A tyrosine sits on a short loop between two strands of our target, and several binder residues gather around it. The target is a metallophosphoesterase from an uncultured Duncaniella species, possibly a single domain of it.

Here is its sequence: MSMMRNIWVCSDLHLWSRDNDSRHPFRSRHNLGKLSDQFAQDIQEDDLLIFLGDLCDPDVTDTAKLAAIVQRIPCRKLMCRGNHDLQDDAFYLEVGFDEVTEVIRLYNIIFSHKPIKVAADELNIHGHLHTEKLVTLGYNHINAYAVNWNKDDHPVLLEDL

And here is our starting minibinder, 63 residues long: MSRSERGKSLPQRLIERARRRLENGEGDGDEPPRLLPPDAAEALLRRFPDEDAFAALFSSADN

A model of the two together, with the target as the first chain:
């Protein structure tokens, strides 16, 4: 019997961003503890999380603080590095990610932090663009940040994108 | 004729196809999802249009 795992997508957490309601308006309205509880409640150990980058600003260097959030997520966690993720790979591995990379492929689906051009029969799932509107760059792009925003800052099942 | 795909977007179809391939145990390399090696990732990232021009499209469309 084939075991089916859930695949969750999340992006642009910007944990402990010091200030930026215009850049991170969602964070100013939500409790990080609530966010952490939602992740731990719905994600199962045999699931997979694909995190599309921008975990925190580069001046956040306290790995224990970050780990208290990330390690509550019980599943395997793959990270696409974003433009704010300027520490070395060892930093994010210590925080609790299992892999840190640039691009992830699931068949014809291409995961990245920034939107990238892909073939006509491929789908790019990305973050980076901080808009709450479900805006696409074209027929084959999904902005996962917009979907997370519309889903009450919860990671989103791949199928729900 | 195409009953199950009527009204579905290309993204929805690609996600559903990927899900079926996972259920069928189809490999994409060794085990999906695949972390692209640096050279393959760089090739895809080089296709990225000018970042400023890209961002300007979303700034004007955001309103």
């Amino acid at each position: 019997m084939s075991m089916m795992r859930n695949i969750w997508v999340c992006s642009d957490l910007h944990l402990w961003s010091r200030d930026n309601d215009s850049r991170h308006p969602f964070r100013s309205r939500h409790n990080l503890g609530k966010l952490s509880d939602q992740f731990a409640q719905d994600i199962q150990e045999d699931d997979l999380l694909i995190f599309l980058g921008d975990l925190c600003d580069p001046d956040v260097t306290d790995t224990a603080k970050l780990a208290a959030i990330v390690q509550r997520i019980p599943c395997r966690k793959l990270m696409c590095r974003g433009n704010h993720d300027l520490q070395d790979d060892a930093f994010y591995l210590e925080v609790g990610f299992d892999e840190v990379t640039e691009v992830i492929r699931l068949y014809n689906i291409i995961f990245s932090h920034k939107p990238i051009k892909v073939a006509a029969d491929e789908l790019n799932i990305h973050g980076h663009l901080h808009t709450e509107k479900l805006v696409t760059l074209g027929y084959n792009h999904i902005n996962a940040y917009a979907v997370n925003w519309n889903k009450d800052d919860h990671p989103v099942l791949l199928e729900d994108l | 004729m195409s009953r199950s795909e009527r009204g579905k977007s290309l993204p929805q179809r690609l996600i559903e196809r990927a899900r079926r391939r996972l259920e069928n145990g189809e490999g994409d390399g060794d085990e999906p999802p695949r972390l692209l090696p640096p050279d393959a990732a760089e090739a895809l990232l080089r296709r990225f249009p000018d970042e400023d021009a890209f961002a300007a499209l979303f700034s004007s469309a955001d309103n």

Every structure and binding effect we discuss is computed, not measured.

That tyrosine is the target's Tyr107. The binder's first helix runs past it, a short binder strand pairs with target Val103 and Arg105, and two more helices reach toward target Pro115 and Leu129. Each trial alters the best design so far, which we call the baseline.

We begin with P11K/R19Y, and the predicted verdict is reduced binding. In the first helix, Lys11 gives up proline's contact with target Leu123 but hydrogen-bonds to target Thr136 and His141. Binder Tyr19 still lies against target Glu159, without arginine's salt bridge to it or hydrogen bond to the backbone of target Arg5. The new bonds apparently fail to repay the losses.

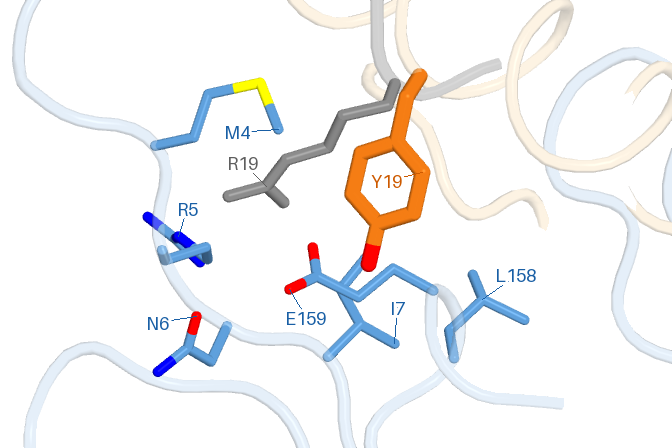
R19Y is shown with the old side chain gray and the new one orange, among blue target residues including Arg5 and Glu159. Each close-up shows one of several predicted models, with close polar atoms joined by dashes; only those that persist from model to model count as bonds in the text.

For this binder, D28Y/E51Y is predicted to hinder binding severely. In the baseline, binder Asp28 hydrogen-bonds to the backbone of target Tyr107, and binder Glu51 forms a salt bridge with target Lys114. Tyrosines replace both charges with bulk, but the variant cannot be placed reliably, so its contacts are unknown.

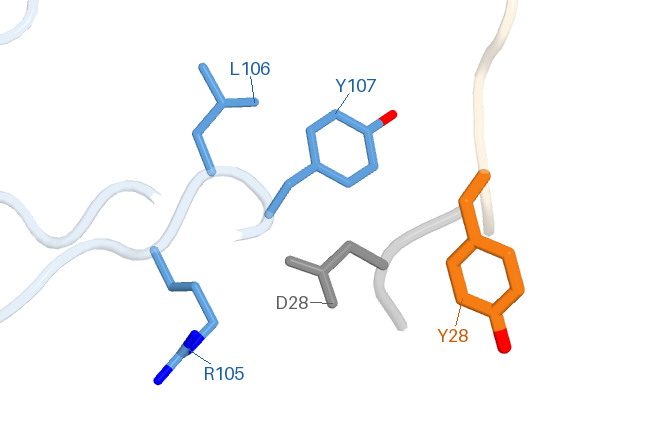
D28Y is overlaid on the earlier pose beside target Arg105, Leu106 and Tyr107.

Looking at A41I/F48M, the computed verdict is strongly unfavorable. Binder Ala41, in the second helix, rests on target Val103, while binder Phe48, in the following loop, covers target Pro115 and Ile116. No dependable complex emerges. Isoleucine may crowd a spot suited to alanine, though we cannot separate that from losing the ring.

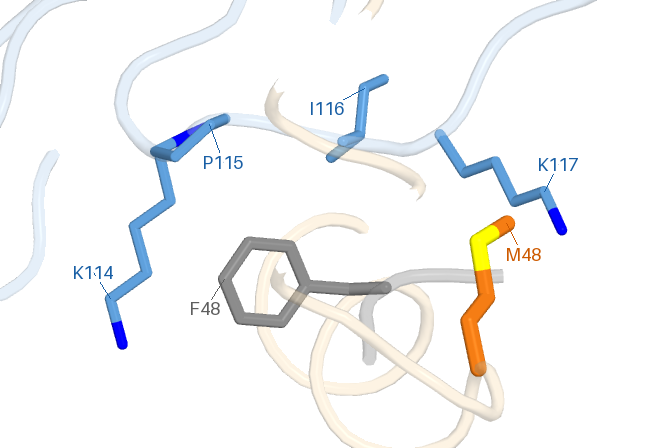
F48M is superimposed on the earlier pose near target Pro115 and Ile116.

Next, I15T/R21M: modelled binding deteriorates sharply versus the baseline. Binder Ile15 nestles against target Leu123, Leu158 and Glu159, and binder Arg21 leans on target Tyr107. The variant's position is uncertain, but a smaller, polar threonine plausibly suits those leucines poorly.

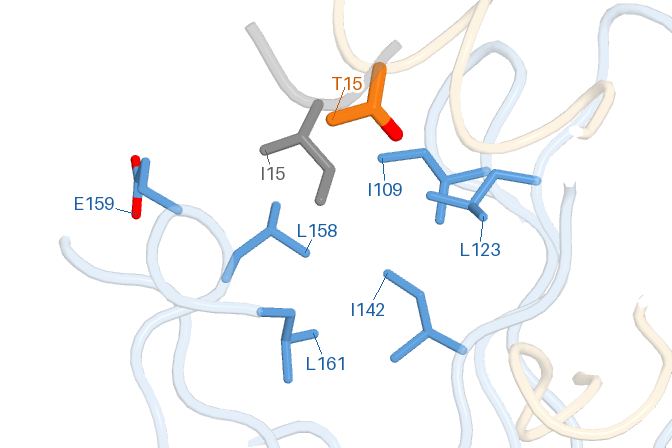
I15T is laid onto the earlier pose among target Ile109, Leu123, Leu158 and Glu159.

With L10Y/L44Y, the predicted affinity rises. Binder Tyr10 keeps leucine's contact with target Tyr139 and adds a hydrogen bond to the backbone of target Ala120. In the second helix, where Leu44 only grazes the target, Tyr44 settles against target Ile110 and Ile116 and hydrogen-bonds to target Glu122. Extra reach and a hydroxyl could help at either position, and both substitutions enter the baseline.

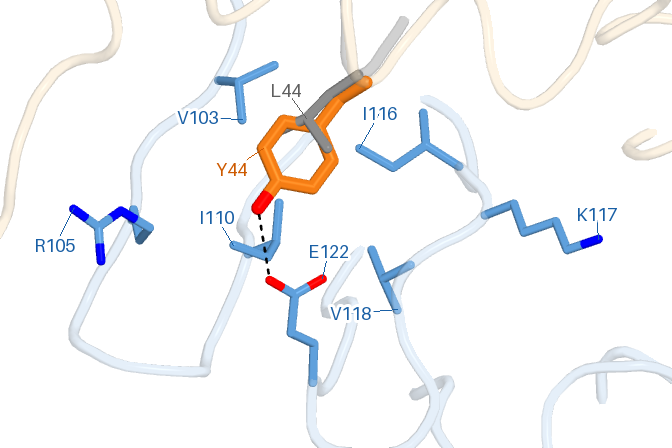
L44Y appears with target Ile110, Ile116 and Glu122.

The verdict on F48N/N63Q is essentially unchanged predicted binding. Binder Phe48 now touches target Ile116 and Lys117, and asparagine keeps only the isoleucine contact. At the binder's tip, Asn63 brushes target His128, while glutamine finds no lasting partner. The ring seems dispensable in this setting, but we keep the baseline.

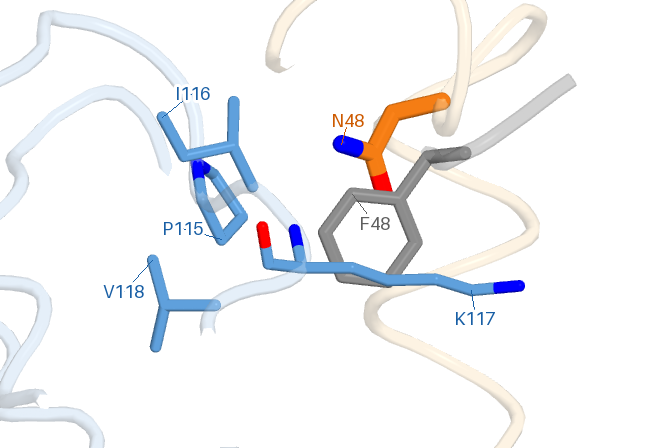
F48N is drawn beside target Ile116 and Lys117.

For this binder, Y44E/E51K is expected to help binding. Binder Glu44 trades tyrosine's packing and hydrogen bond for a salt bridge with target Arg105, despite lying near the negative target Glu122. In the third helix, Lys51 loses glutamate's bridge to target Lys114 and makes no steady contact. The new charge pair may outweigh these losses, although neither substitution is tested alone. Both are carried forward.

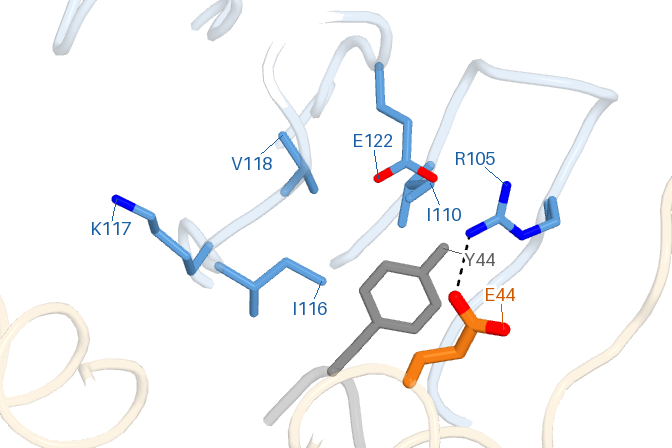
Y44E is shown with target Arg105, Ile110, Ile116 and Glu122.

Looking at R19I/R21W, the predicted verdict is heavily unfavorable. Binder Arg19 links target Glu159 and the backbone of target Arg5, while binder Arg21 lies along target Tyr107. Isoleucine cannot supply those polar links, and tryptophan may fit awkwardly, though we have no trustworthy complex to check. Notice that both trials replacing Arg19 lose ground.

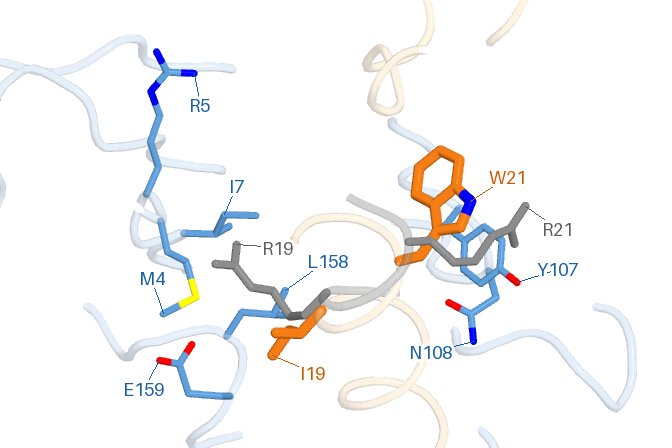
R19I/R21W appears with target Arg5, Tyr107 and Glu159.

Now R34I/D50R: computed binding deteriorates greatly versus the baseline. On the binder's strand, Ile34 preserves the backbone hydrogen bond with target Arg105, but binder Leu36 loses its bonds to target Thr101 and Val103. Replacing the binder's loop residue Asp50 with arginine also removes a salt bridge to target Lys117. Either looser strand pairing or the reversed charge could be responsible.

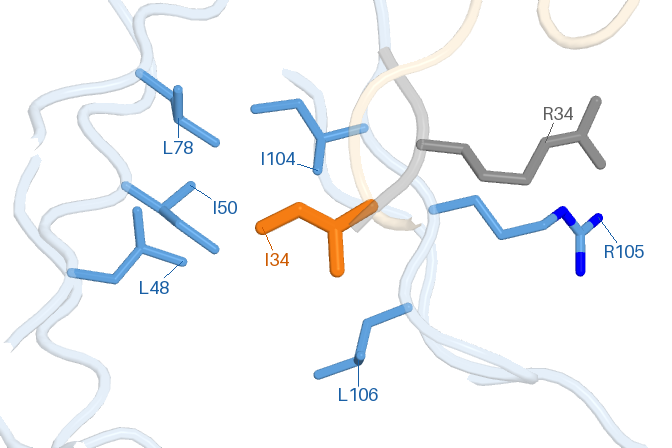
R34I is drawn near target Ile104, Arg105 and Leu106.

With L22I/D62M, the expected affinity falls steeply. Binder Leu22 sits against target Leu106 and Tyr107, whereas binder Asp62 hardly reaches target His128. The variant has no reliable placement. Suspicion falls on the more engaged position, where isoleucine's branching near the backbone may fit the helix and its partners less well.

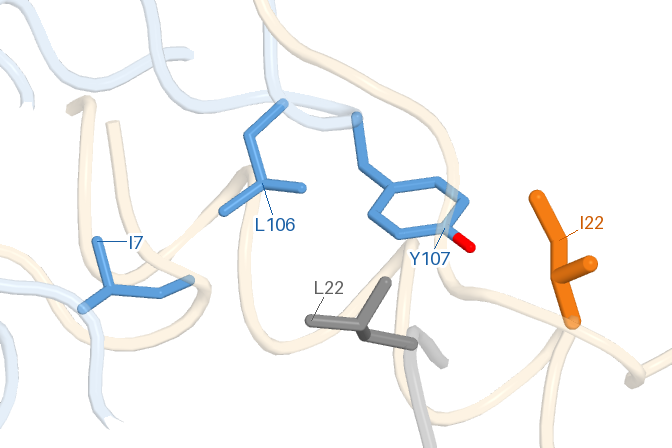
L22I is overlaid on the earlier pose beside target Ile7, Leu106 and Tyr107.

The verdict on L14R/D62N is greatly reduced binding in the prediction. Binder Leu14 meets target Leu123, so arginine would bring a charge to a hydrophobic contact. That seems more disruptive than a mild change at the binder's peripheral Asp62, but no convincing complex is available to confirm it.

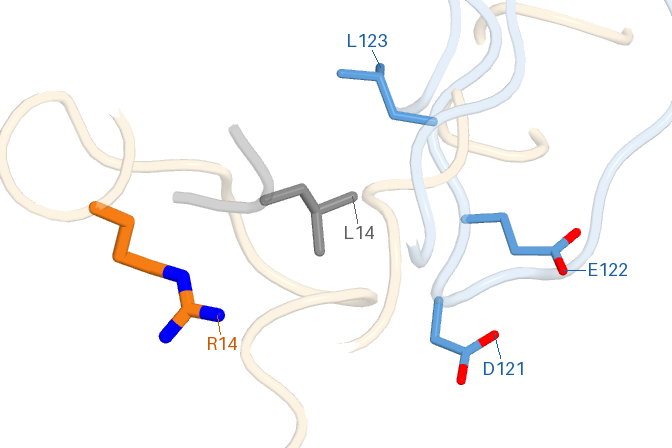
L14R is laid onto the earlier pose near target Asp121, Glu122 and Leu123.

For this binder, F48Q/F58Y is computed to hinder binding badly. Binder Phe48 by now lies across target Lys117, Val118 and Ala119, and glutamine merely skims that loop. In the third helix, Tyr58 keeps target Leu129 and hydrogen-bonds to the backbone of target His130, but loses target Pro115 and Leu137. Binder Asp50 loses its salt bridge too. Since asparagine is tolerated at position 48 in an earlier baseline, the added hydroxyl may be the problem, though that remains an inference.

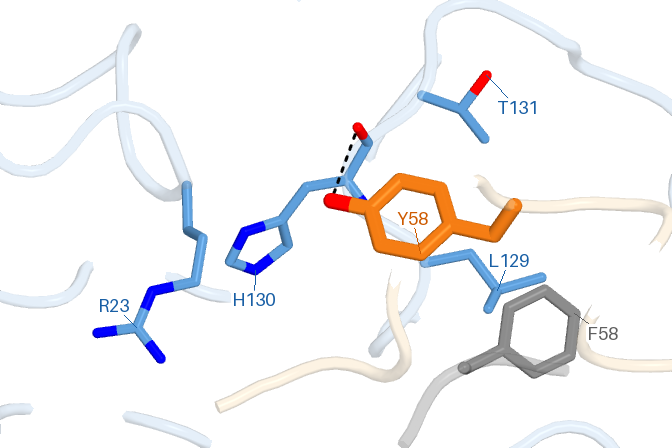
F58Y is shown near target Leu129 and His130, with the old binder laid onto the new pose.

Looking at E44N/A61D, the modelled verdict is very unfavorable. Neutral asparagine cannot reproduce binder Glu44's salt bridge to target Arg105, and aspartate adds charge where binder Ala61 lightly touches target His128 and Leu129. This fits a useful role for the bridge, but the variant's arrangement is unresolved.

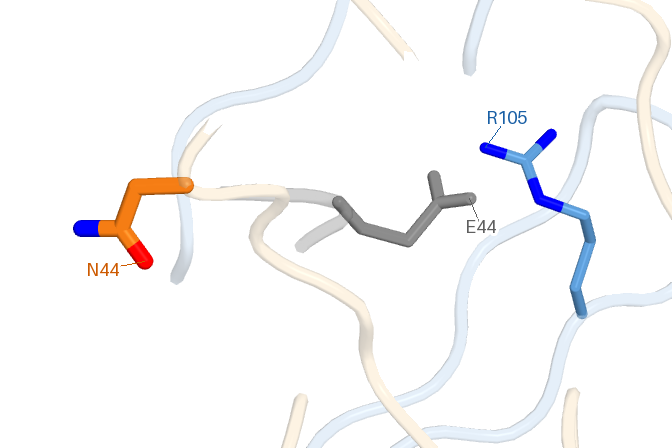
E44N is superimposed on the earlier pose beside target Arg105.

Consider E26R/D50S: predicted binding deteriorates versus the baseline. The binder's loop residue Glu26 rests on target Tyr107 and hydrogen-bonds to it through the backbone, while binder Asp50 pairs with target Lys117. Neither replacement holds a steady contact, and binder Pro33 slips off target Ile104 and Leu106. The cost may be shared between both loops.

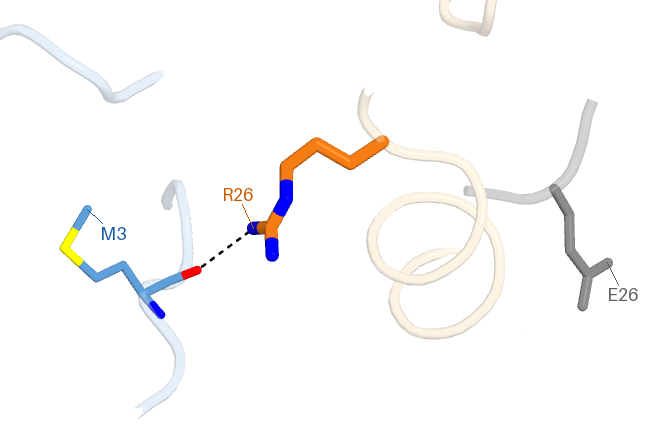
E26R appears near target Met3, with the old binder laid onto the new pose.

With R34S/L45M, the computed affinity falls a long way. Binder Arg34 bonds to target Arg105 through the backbone, and binder Leu45 touches target Ile116. In principle serine and methionine could do the same, so these contacts do not explain the result, and the variant yields no dependable pose.

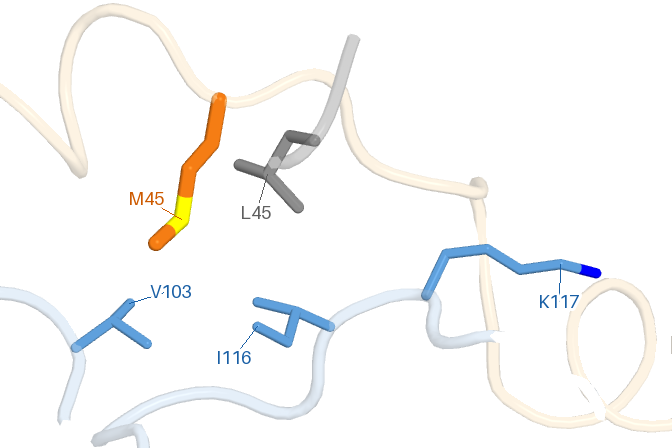
L45M is overlaid on the earlier pose with target Val103, Ile116 and Lys117.

The verdict on L22K/F54S is much weaker predicted binding. Lysine puts a charge where binder Leu22 meets target Leu106 and Tyr107. Serine removes the binder's third-helix ring that spans target Pro115, Ile116, Lys117 and His141. Both plausibly sacrifice hydrophobic packing, although the new complex is too uncertain to inspect.

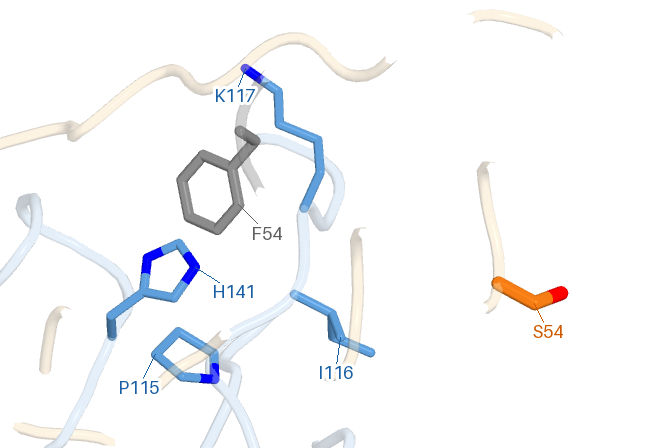
F54S is laid onto the earlier pose among target Pro115, Ile116, Lys117 and His141.

Our best design therefore carries L10Y/L44E/E51K and is predicted to bind far better than the start, with a confidently modelled interface.

Here is its sequence: MSRSERGKSYPQRLIERARRRLENGEGDGDEPPRLLPPDAAEAELRRFPDKDAFAALFSSADN

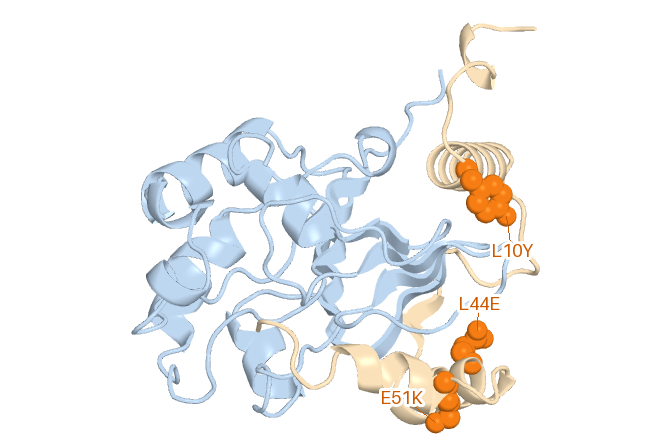
The whole final complex shows the target in pale blue and the binder in pale orange, with side chains that differ from the start as orange spheres.

So what does this target want? Remembering that every substitution comes paired with another, the predictions favor a hydrophobic face on the first helix: binder Leu14 and Ile15 against target Leu123, and binder Leu22 against target Leu106 and Tyr107. They favor intact backbone pairing through binder positions 34 and 36, and phenylalanines at 54 and 58 around target Pro115.

Around that packing, they favor tyrosine at binder position 10 and complementary charges: binder Arg19 for target Glu159, binder Glu44 for target Arg105, and binder Asp50 for target Lys117. The salt bridge from binder position 51 appears expendable. What they suggest avoiding is charge or polarity on the hydrophobic face, disturbance of the paired strand, and loss of the contacts surrounding the target's Tyr107.